# Fitting a nanobody to a HicB family antitoxin

An acidic surface with exposed hydrophobic side chains poses a chemical problem: a binder must cover the nonpolar patches without stranding the charges beside them. The target here, a bacterial type II toxin-antitoxin system HicB family antitoxin, presented such a surface across a helix and neighbouring strands. All structures and binding effects below came from computation, not measurement.

Target sequence: MIKIEIYHDGEFYCARCIDDLDIFSQGKTLDEVVKNIKEAIILYFEDEPSDLAGFDRNPSIFSMMDLGEVHV

Starting nanobody: DVQLVESGGGLVQPGGSLRLSCAASGRTVSRDIMGWFRQAPGKAREFVVAIRLNGNTLDAVSLEGRFTISRDNAKNTVYLQINSLRPEDTAVYYCASFEHRYSVNPRDLDTVDYWGQGTLVTVSS

A model of the two together, with the target as the first chain:
């Protein structure tokens, strides 16, 4: 399982890998950032194929989203 | 041995349109994240727009969608279409290439691996 944090930085949705993998992407919408982080994961394992050995075949992605503040 | 060569800058009137080109050598535009930045006189270089390998684009929200990136893989070239030009768009425009394709933040200049020399766009009132 690959763990991704999704948050909005005030301009874009951002996605970063929480694990020890240097993977980051952005998008204008949630749909776009999901597409872009999946692309970045694929590209990472193309360049670092030995790191894939630490995961199940066809690893799943789990994400958490920071919803920001609520004013009370 | 990597070169990004911008062209197409010039003097335009407000409300006009301009298309900039960036011819790449030593890199393949379809295999990199490619982008455009700009630097107005006396100001910091700022992000304009980027295109990912999957074709998705990211553009600075403050520019209100007036800037569109595209690429022509056969010519190994990226383009910047600028519409509804305003005097504040006056700047040197830079092509950029990001070879670290899985951990790129286009708003962070330190993630740019290669810069072009720039092409000047002047919008006169």
């Amino acid at each position: 399982m690959i763990k991704i944090e999704i948050y909005h930085d005030g301009e874009f949705y951002c996605a970063r890998c929480i694990d020890d993998l240097d993977i980051f992407s952005q998008g204008k919408t949630l749909d776009e950032v999901v597409k872009n982080i999946k692309e970045a994961i694929i590209l990472y394992f193309e360049d670092e194929p030995s790191d894939l050995a630490g995961f199940d075949r066809n690893p799943s992605i789990f994400s958490m989203m920071d919803l920001g503040e609520v004013h009370v | 041995d990597v070169q990004l060569v911008e062209s197409g800058g010039g003097l335009v009137q407000p409300g006009g349109s301009l298309r900039l080109s960036c011819a790449a050598s030593g890199r393949t535009v379809s295999r990199d994240i490619m982008g455009w930045f700009r630097q107005a006189p006396g100001k910091a270089r700022e992000f304009v727009v980027a295109i990912r390998l999957n074709g998705n684009t990211l553009d600075a929200v403050s520019l209100e969608g007036r800037f569109t990136i595209s690429r022509d893989n056969a010519k190994n070239t990226v383009y910047l279409q600028i519409n509804s030009l305003r005097p504040e768009d006056t700047a040197v425009y830079y092509c950029a290439s990001f070879e670290h394709r899985y951990s790129v933040n286009p708003r962070d200049l330190d993630t740019v691996d290669y810069w072009g020399q720039g092409t000047l766009v002047t919008v006169s009132s």

Numbering runs sequentially along each chain, without an antibody scheme. Substitutions were always in the binder, and each mutant was made from, and compared with, the best design so far, called the working design.

## CDR2 and CDR3 against strand and helix

The first mutant carried lysine in place of Leu58 and arginine in place of Tyr102. Leu58, in CDR2, had rested on the target's Phe12, Gln26 and Gly27. Tyr102, in CDR3, had paired backbones with the target's Phe24 and lain against Ala40, Leu43, Tyr44 and Asp47. The mutant was predicted to bind far less tightly and could not be placed reliably. Either new charge may have disturbed a largely nonpolar contact.

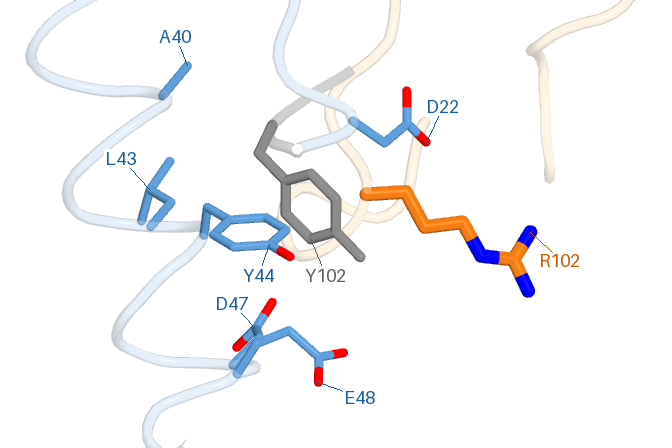
Arginine (orange) in place of Tyr102 (gray), overlaid on the earlier pose near the target's Ala40, Leu43 and Tyr44 (blue). Only one of the repeated predictions is pictured each time, with dashes for its possible hydrogen bonds; the description keeps to bonds found in a majority of the models.

The binder was next altered by leucine in place of Arg52 and serine in place of Tyr102. Besides the tyrosine's contacts, this involved the CDR2 arginine's hydrogen bond to the target's Ser25, packing on Asn36 and salt bridge with Glu39. The modelled grip loosened greatly, leaving no dependable pose. Leucine's side chain cannot hydrogen-bond, and serine covers little surface.

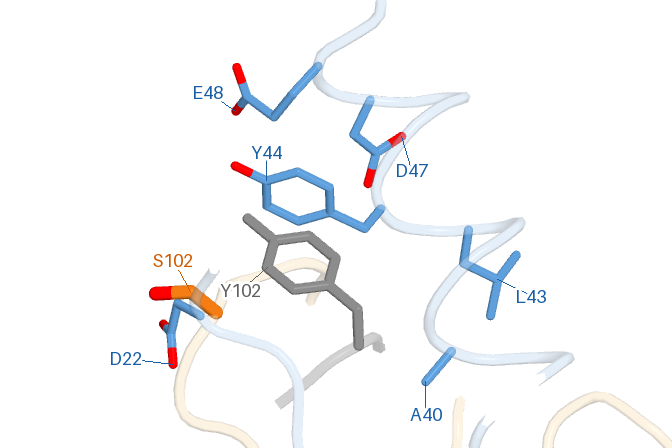
Serine in place of Tyr102, overlaid on the earlier pose near the target's Ala40, Leu43 and Tyr44.

Arg101, in CDR3, had touched the target's Leu43 and paired with Asp47. Given tyrosine in its place, the mutant was expected to fall short of the working design. Its position was uncertain, but losing the salt bridge was a plausible cost.

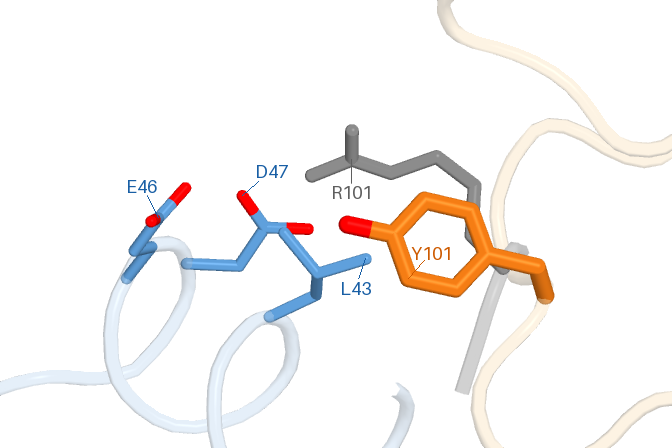
Tyrosine in place of Arg101, with the target's Leu43, Glu46 and Asp47.

Tyrosine in place of Leu58 and aspartate in place of Tyr102 changed the contacts with the target's Phe12 and helix, respectively. Predicted engagement waned sharply, and no clear arrangement emerged. A carboxylate near the target's Asp47 may have been repelled.

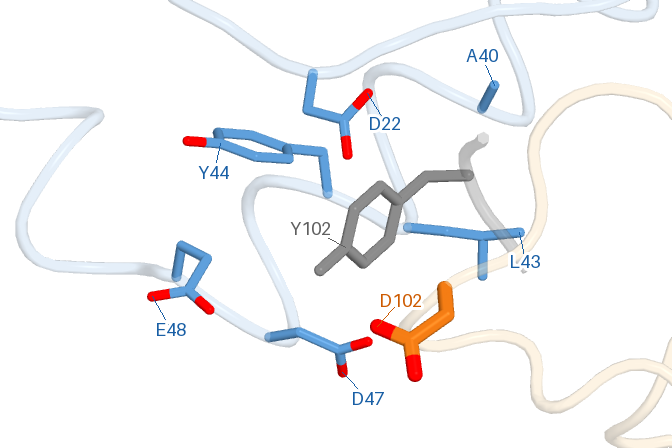
Aspartate in place of Tyr102, overlaid on the earlier pose near the target's Asp22, Tyr44 and Asp47.

Another mutant combined threonine in place of Ile33, tyrosine in place of Arg52 and glutamate in place of Leu53. Ile33, in CDR1, had made no lasting contact, while Arg52 had paired with the target's Glu39 and Leu53 had touched Leu43. The predicted outcome was a loss of affinity, with the pose unresolved. Making CDR2 more negative beside Glu39 was one possible cause.

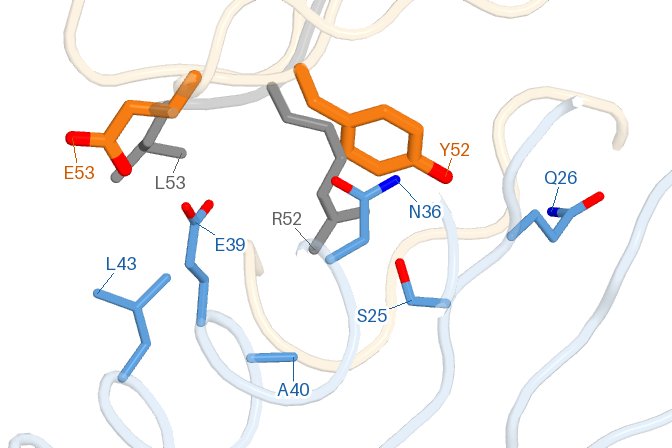
Tyrosine in place of Arg52 and glutamate in place of Leu53, with the target's Ser25, Glu39 and Leu43.

## CDR2 beside the target's Glu39

Tryptophan in place of Arg52 changed only the residue spanning the target's Ser25, Asn36 and Glu39. This binder was predicted to bind more tightly and became the working design. Trp52 kept the Ser25 hydrogen bond and lay against Asn36 and Glu39, which gained hydrogen bonds from the binder's Asn54 and Leu53 backbone. A broad, rigid ring with a hydrogen-bond donor apparently outweighed the salt bridge.

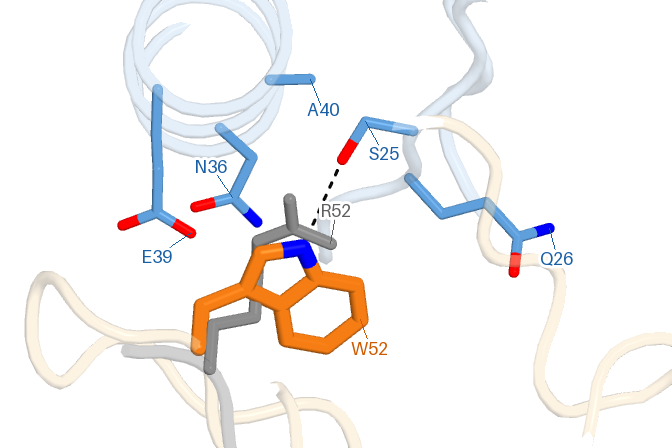
Tryptophan in place of Arg52, with the target's Ser25, Asn36 and Glu39.

The next mutant had tyrosine in place of Leu53 and prolines in place of Arg101 and Leu109. Leu53 had contacted the target's Glu39 and Leu43, Arg101 had reached Leu43, Glu46 and Asp47, and Leu109 had stayed off the interface. The computed grip loosened. Tyr53 retained only packing on Glu39, and Pro101 only packing on Leu43. The lost polar bonds may have mattered, but blame could not be assigned.

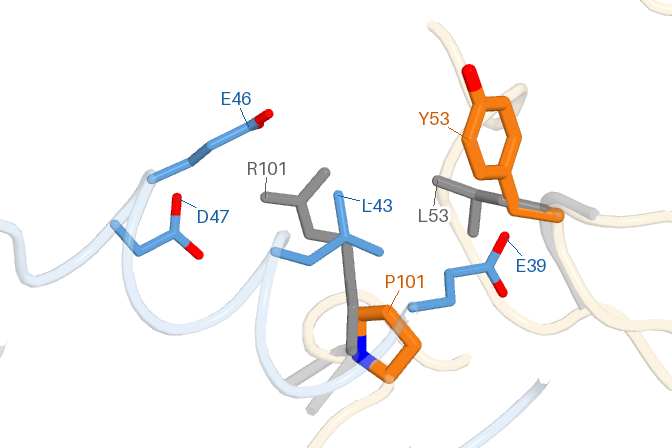
Proline in place of Arg101 and tyrosine in place of Leu53, with the target's Glu39, Leu43, Glu46 and Asp47.

Leu53, bonded through its backbone to the target's Glu39 and touching Leu43, was then changed alone. Given lysine in its place, the mutant was expected to bind less well than the working design. Lys53 kept those contacts but formed no salt bridge. Elsewhere, the binder's Arg31 lost the target's Glu46 and its Leu58 lost Gln26, for no evident reason.

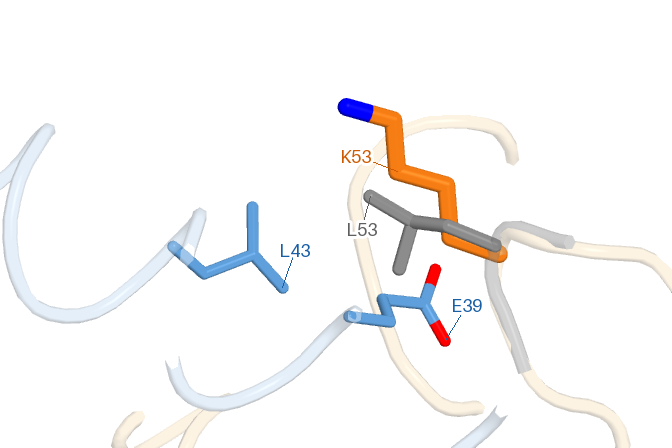
Lysine in place of Leu53, with the target's Glu39 and Leu43.

## The aromatic patches and their acidic rim

Histidine in place of Leu58 accompanied arginine in place of Tyr102. The leucine had covered the target's Phe12 and Gln26 through Lys28, and the tyrosine had met Phe24, Ala40, Tyr44 and Asp47. Modelled engagement fell steeply, without a trustworthy pose. Both patches may have been poorly served by more polar partners.

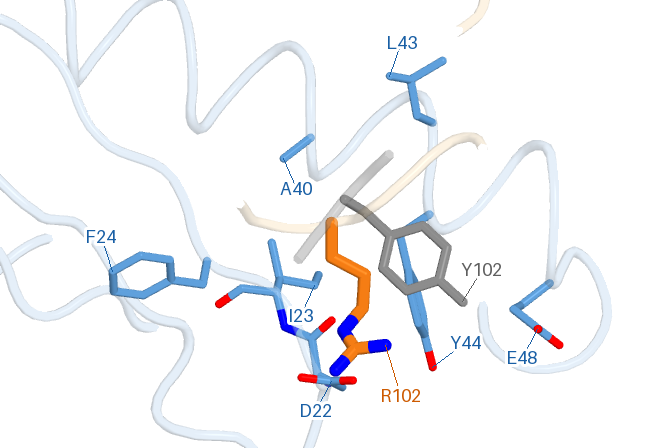
Arginine in place of Tyr102, overlaid on the earlier pose near the target's Phe24, Ala40 and Tyr44.

A further mutant had tryptophan in place of Ile33, tyrosine in place of Arg101 and methionine in place of Arg107. Ile33 had grazed the target's Glu39, Arg101 had paired with Glu46 and Asp47, and Arg107 had paired with Asp9 and Glu11. The prediction was a large loss of affinity. Trp33 only brushed the target, while Tyr101 and Met107 kept packing on Leu43 and Phe12, respectively. Losing those salt bridges and CDR3 hydrogen bonds to Asp22 and Phe24 probably contributed.

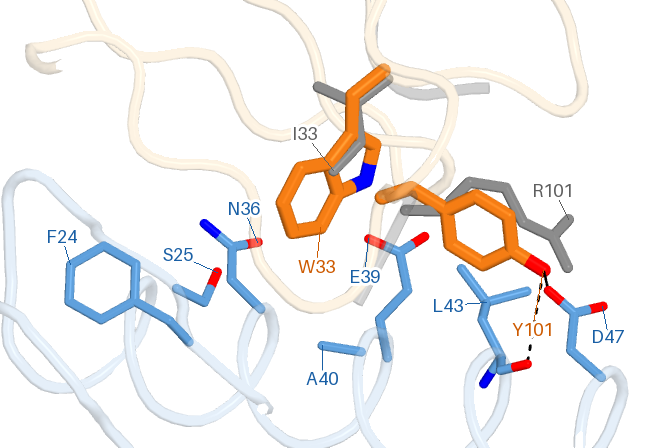
Tyrosine in place of Arg101 and tryptophan in place of Ile33, with the target's Phe24, Ser25, Leu43 and Asp47.

Asparagine in place of Leu53 and arginine in place of Tyr102 altered residues lying on the target's helix, at Glu39 and Leu43 and at Ala40, Tyr44 and Asp47. The mutant was predicted to bind less tightly. Asn53 hydrogen-bonded to Glu39 but left Leu43. Arg102 kept the Phe24 backbone pairing but packed only on Tyr44, suggesting that the helix was less well covered.

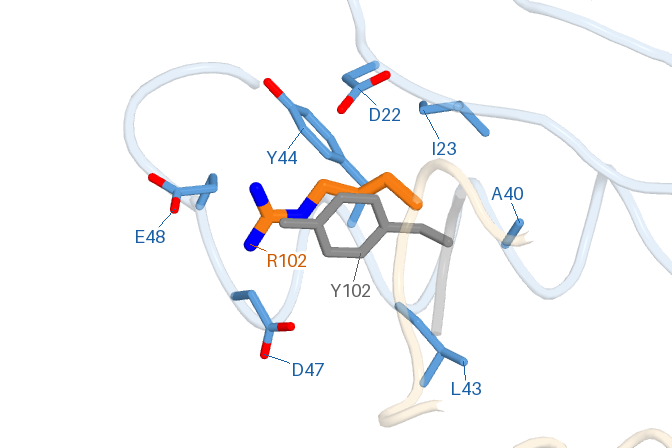
Arginine in place of Tyr102, with the target's Ala40, Leu43, Tyr44 and Asp47.

The binder was then altered by lysine in place of Arg107, which had paired with the target's Asp9 and Glu11 and rested on Phe12. Its predicted grip stayed about the same, and the working design kept arginine. Lysine reproduced these contacts, so a positive charge on a long chain seemed sufficient.

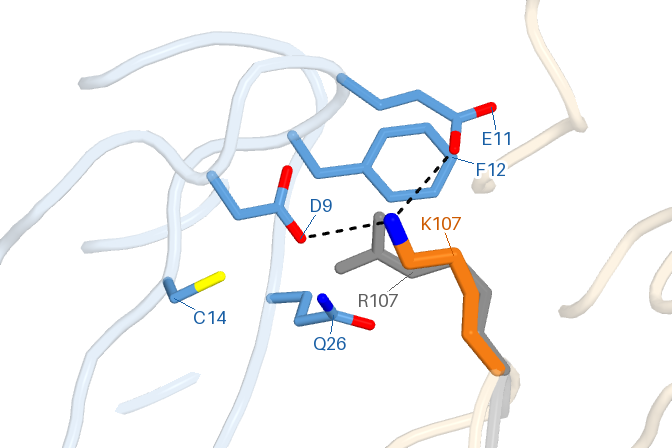
Lysine in place of Arg107, with the target's Asp9, Glu11 and Phe12.

Leucine in place of Arg31, arginine in place of Leu58 and threonine in place of Asn105 came together. The old residues had contacted the target's Glu46, the Phe12 patch and Phe24, respectively. The mutant was expected to fall far short of the working design, and its placement was doubtful. A lost salt bridge and a positive charge near the target's Lys28 were both possible causes.

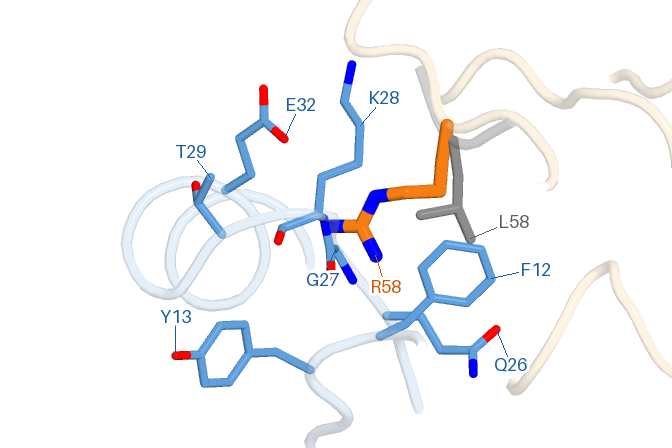
Arginine in place of Leu58, overlaid on the earlier pose near the target's Phe12, Gly27 and Lys28.

Aspartates were introduced in place of the binder's Thr28, off the interface in CDR1, and Asn105, which had touched the target's Phe24. Predicted engagement intensified, and both entered the working design. Asp28 made no steady contact, while Asp105 lay against the target's Gln26. The binder's Val104 gained a backbone hydrogen bond to Gln26, Asn56 bonded to the backbone of Glu32, and Tyr102 regained Leu43, although some other contacts lapsed. The loops may have settled better, but neither substitution could be credited alone.

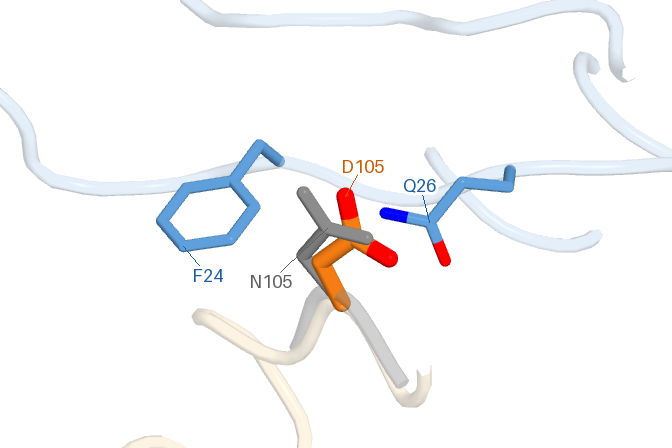
Aspartate in place of Asn105, with the target's Phe24 and Gln26.

## The binder's loops along the helix

Threonine in place of Trp52 changed the side chain bonded to the target's Ser25 and packed on Asn36 and Glu39. The computed outcome was a large loss of affinity. Thr52 scarcely reached Asn36, and neighbouring CDR2 hydrogen bonds to Glu39 and Glu32 disappeared. Threonine was apparently too short to span strand and helix.

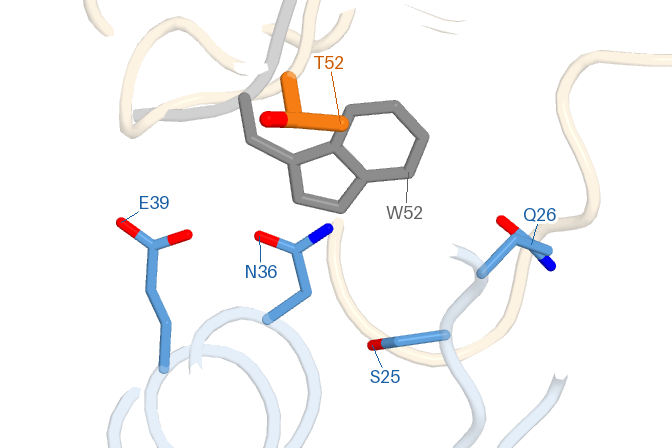
Threonine in place of Trp52, with the target's Ser25, Asn36 and Glu39.

Leucine in place of Tyr102 and isoleucine in place of Asp105 altered the residues on the target's helix and Gln26. This binder was predicted to bind far less tightly, with no settled pose. Hydrophobicity alone may not have replaced the tyrosine ring, though Ile105 could also have been responsible.

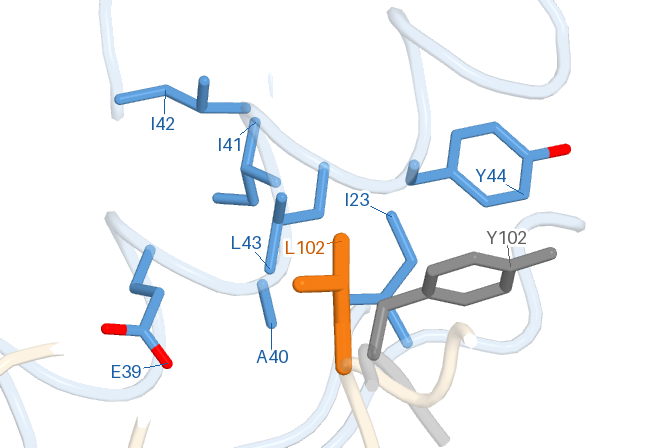
Leucine in place of Tyr102, overlaid on the earlier pose near the target's Ala40, Leu43 and Tyr44.

Lysine in place of Asn56 was paired with aspartate in place of Tyr102. The asparagine had hydrogen-bonded to the target's Asn36 and Glu32 backbone, and the tyrosine had covered the helix from Ala40 to Asp47. The modelled grip loosened greatly, and the binder's position was unclear. Disrupted hydrogen bonds and acid facing acid could each have contributed.

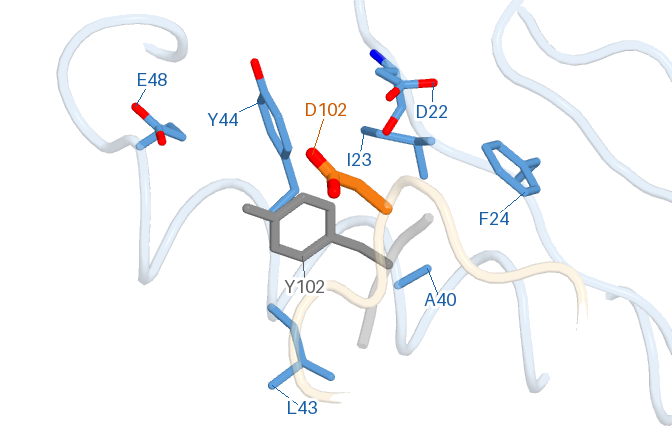
Aspartate in place of Tyr102, overlaid on the earlier pose near the target's Phe24, Ala40 and Tyr44.

Lysine in place of Leu53 was combined with prolines in place of Arg101 and Leu109. Leu53 had touched the target's Glu39 and Leu43, Arg101 had touched Leu43 and paired with Asp47, and Leu109 had no steady partner. The mutant was expected to surpass the working design, and replaced it. Lys53 held Glu39, Pro101 lay on Leu43, and Pro109 stayed clear. The binder's Arg31 now met Leu43 and took over the Asp47 salt bridge. These substitutions had all appeared in weaker predicted binders, so their value seemed to depend on context.

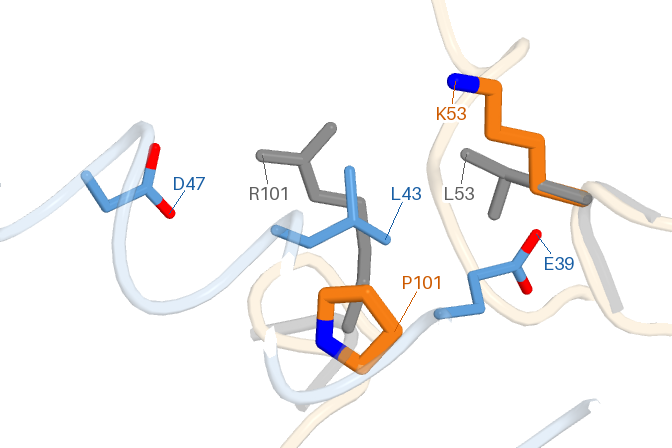
Proline in place of Arg101 and lysine in place of Leu53, with the target's Glu39, Leu43 and Asp47.

Arginine in place of Pro101 reversed only the substitution resting on the target's Leu43. Predicted engagement waned sharply. Arg101 hardly reached Leu43, and the binder's Arg31 lost both Leu43 and Asp47. In this background, proline probably shaped the loop and left room for Arg31.

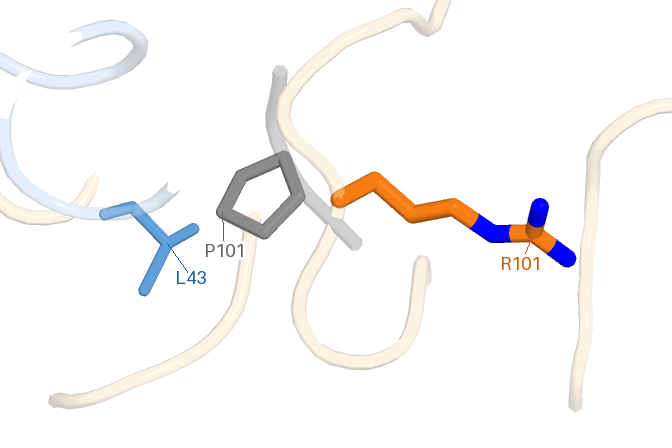
Arginine in place of Pro101, with the target's Leu43.

## What this target wants

The best design carried Asp28, Trp52, Lys53, Pro101, Asp105 and Pro109. It was predicted to bind far more tightly than the starting nanobody, with a confidently modelled interface.

Final nanobody: DVQLVESGGGLVQPGGSLRLSCAASGRDVSRDIMGWFRQAPGKAREFVVAIWKNGNTLDAVSLEGRFTISRDNAKNTVYLQINSLRPEDTAVYYCASFEHPYSVDPRDPDTVDYWGQGTLVTVSS

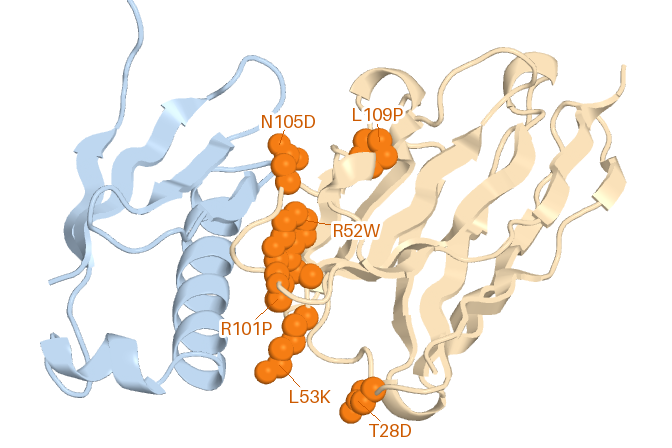
The final complex, with the target pale blue, the binder pale orange and side chains that differ from the start as orange spheres.

The predictions favored a large ring with a hydrogen-bond donor at binder position 52, reaching the target's Ser25 and Asn36, while the binder's Asn54 and Asn56 bonded to the helix. They also favored keeping Tyr102 on the helix and Leu58 on the target's Phe12. Every mutant altering either was predicted to be weaker, although neither was changed alone.

At the acidic edges, the models favored arginine or lysine at binder position 107, facing Asp9 and Glu11, and a positive partner for Asp47. In the final design that partner was Arg31, with compact Pro101 covering the target's Leu43. The two aspartates, Lys53 and Pro109 were supported only in combination.

The predictions argued against shrinking residue 52, placing tyrosine at 101, putting charges on the nonpolar patches, or removing a salt bridge with nothing to compensate.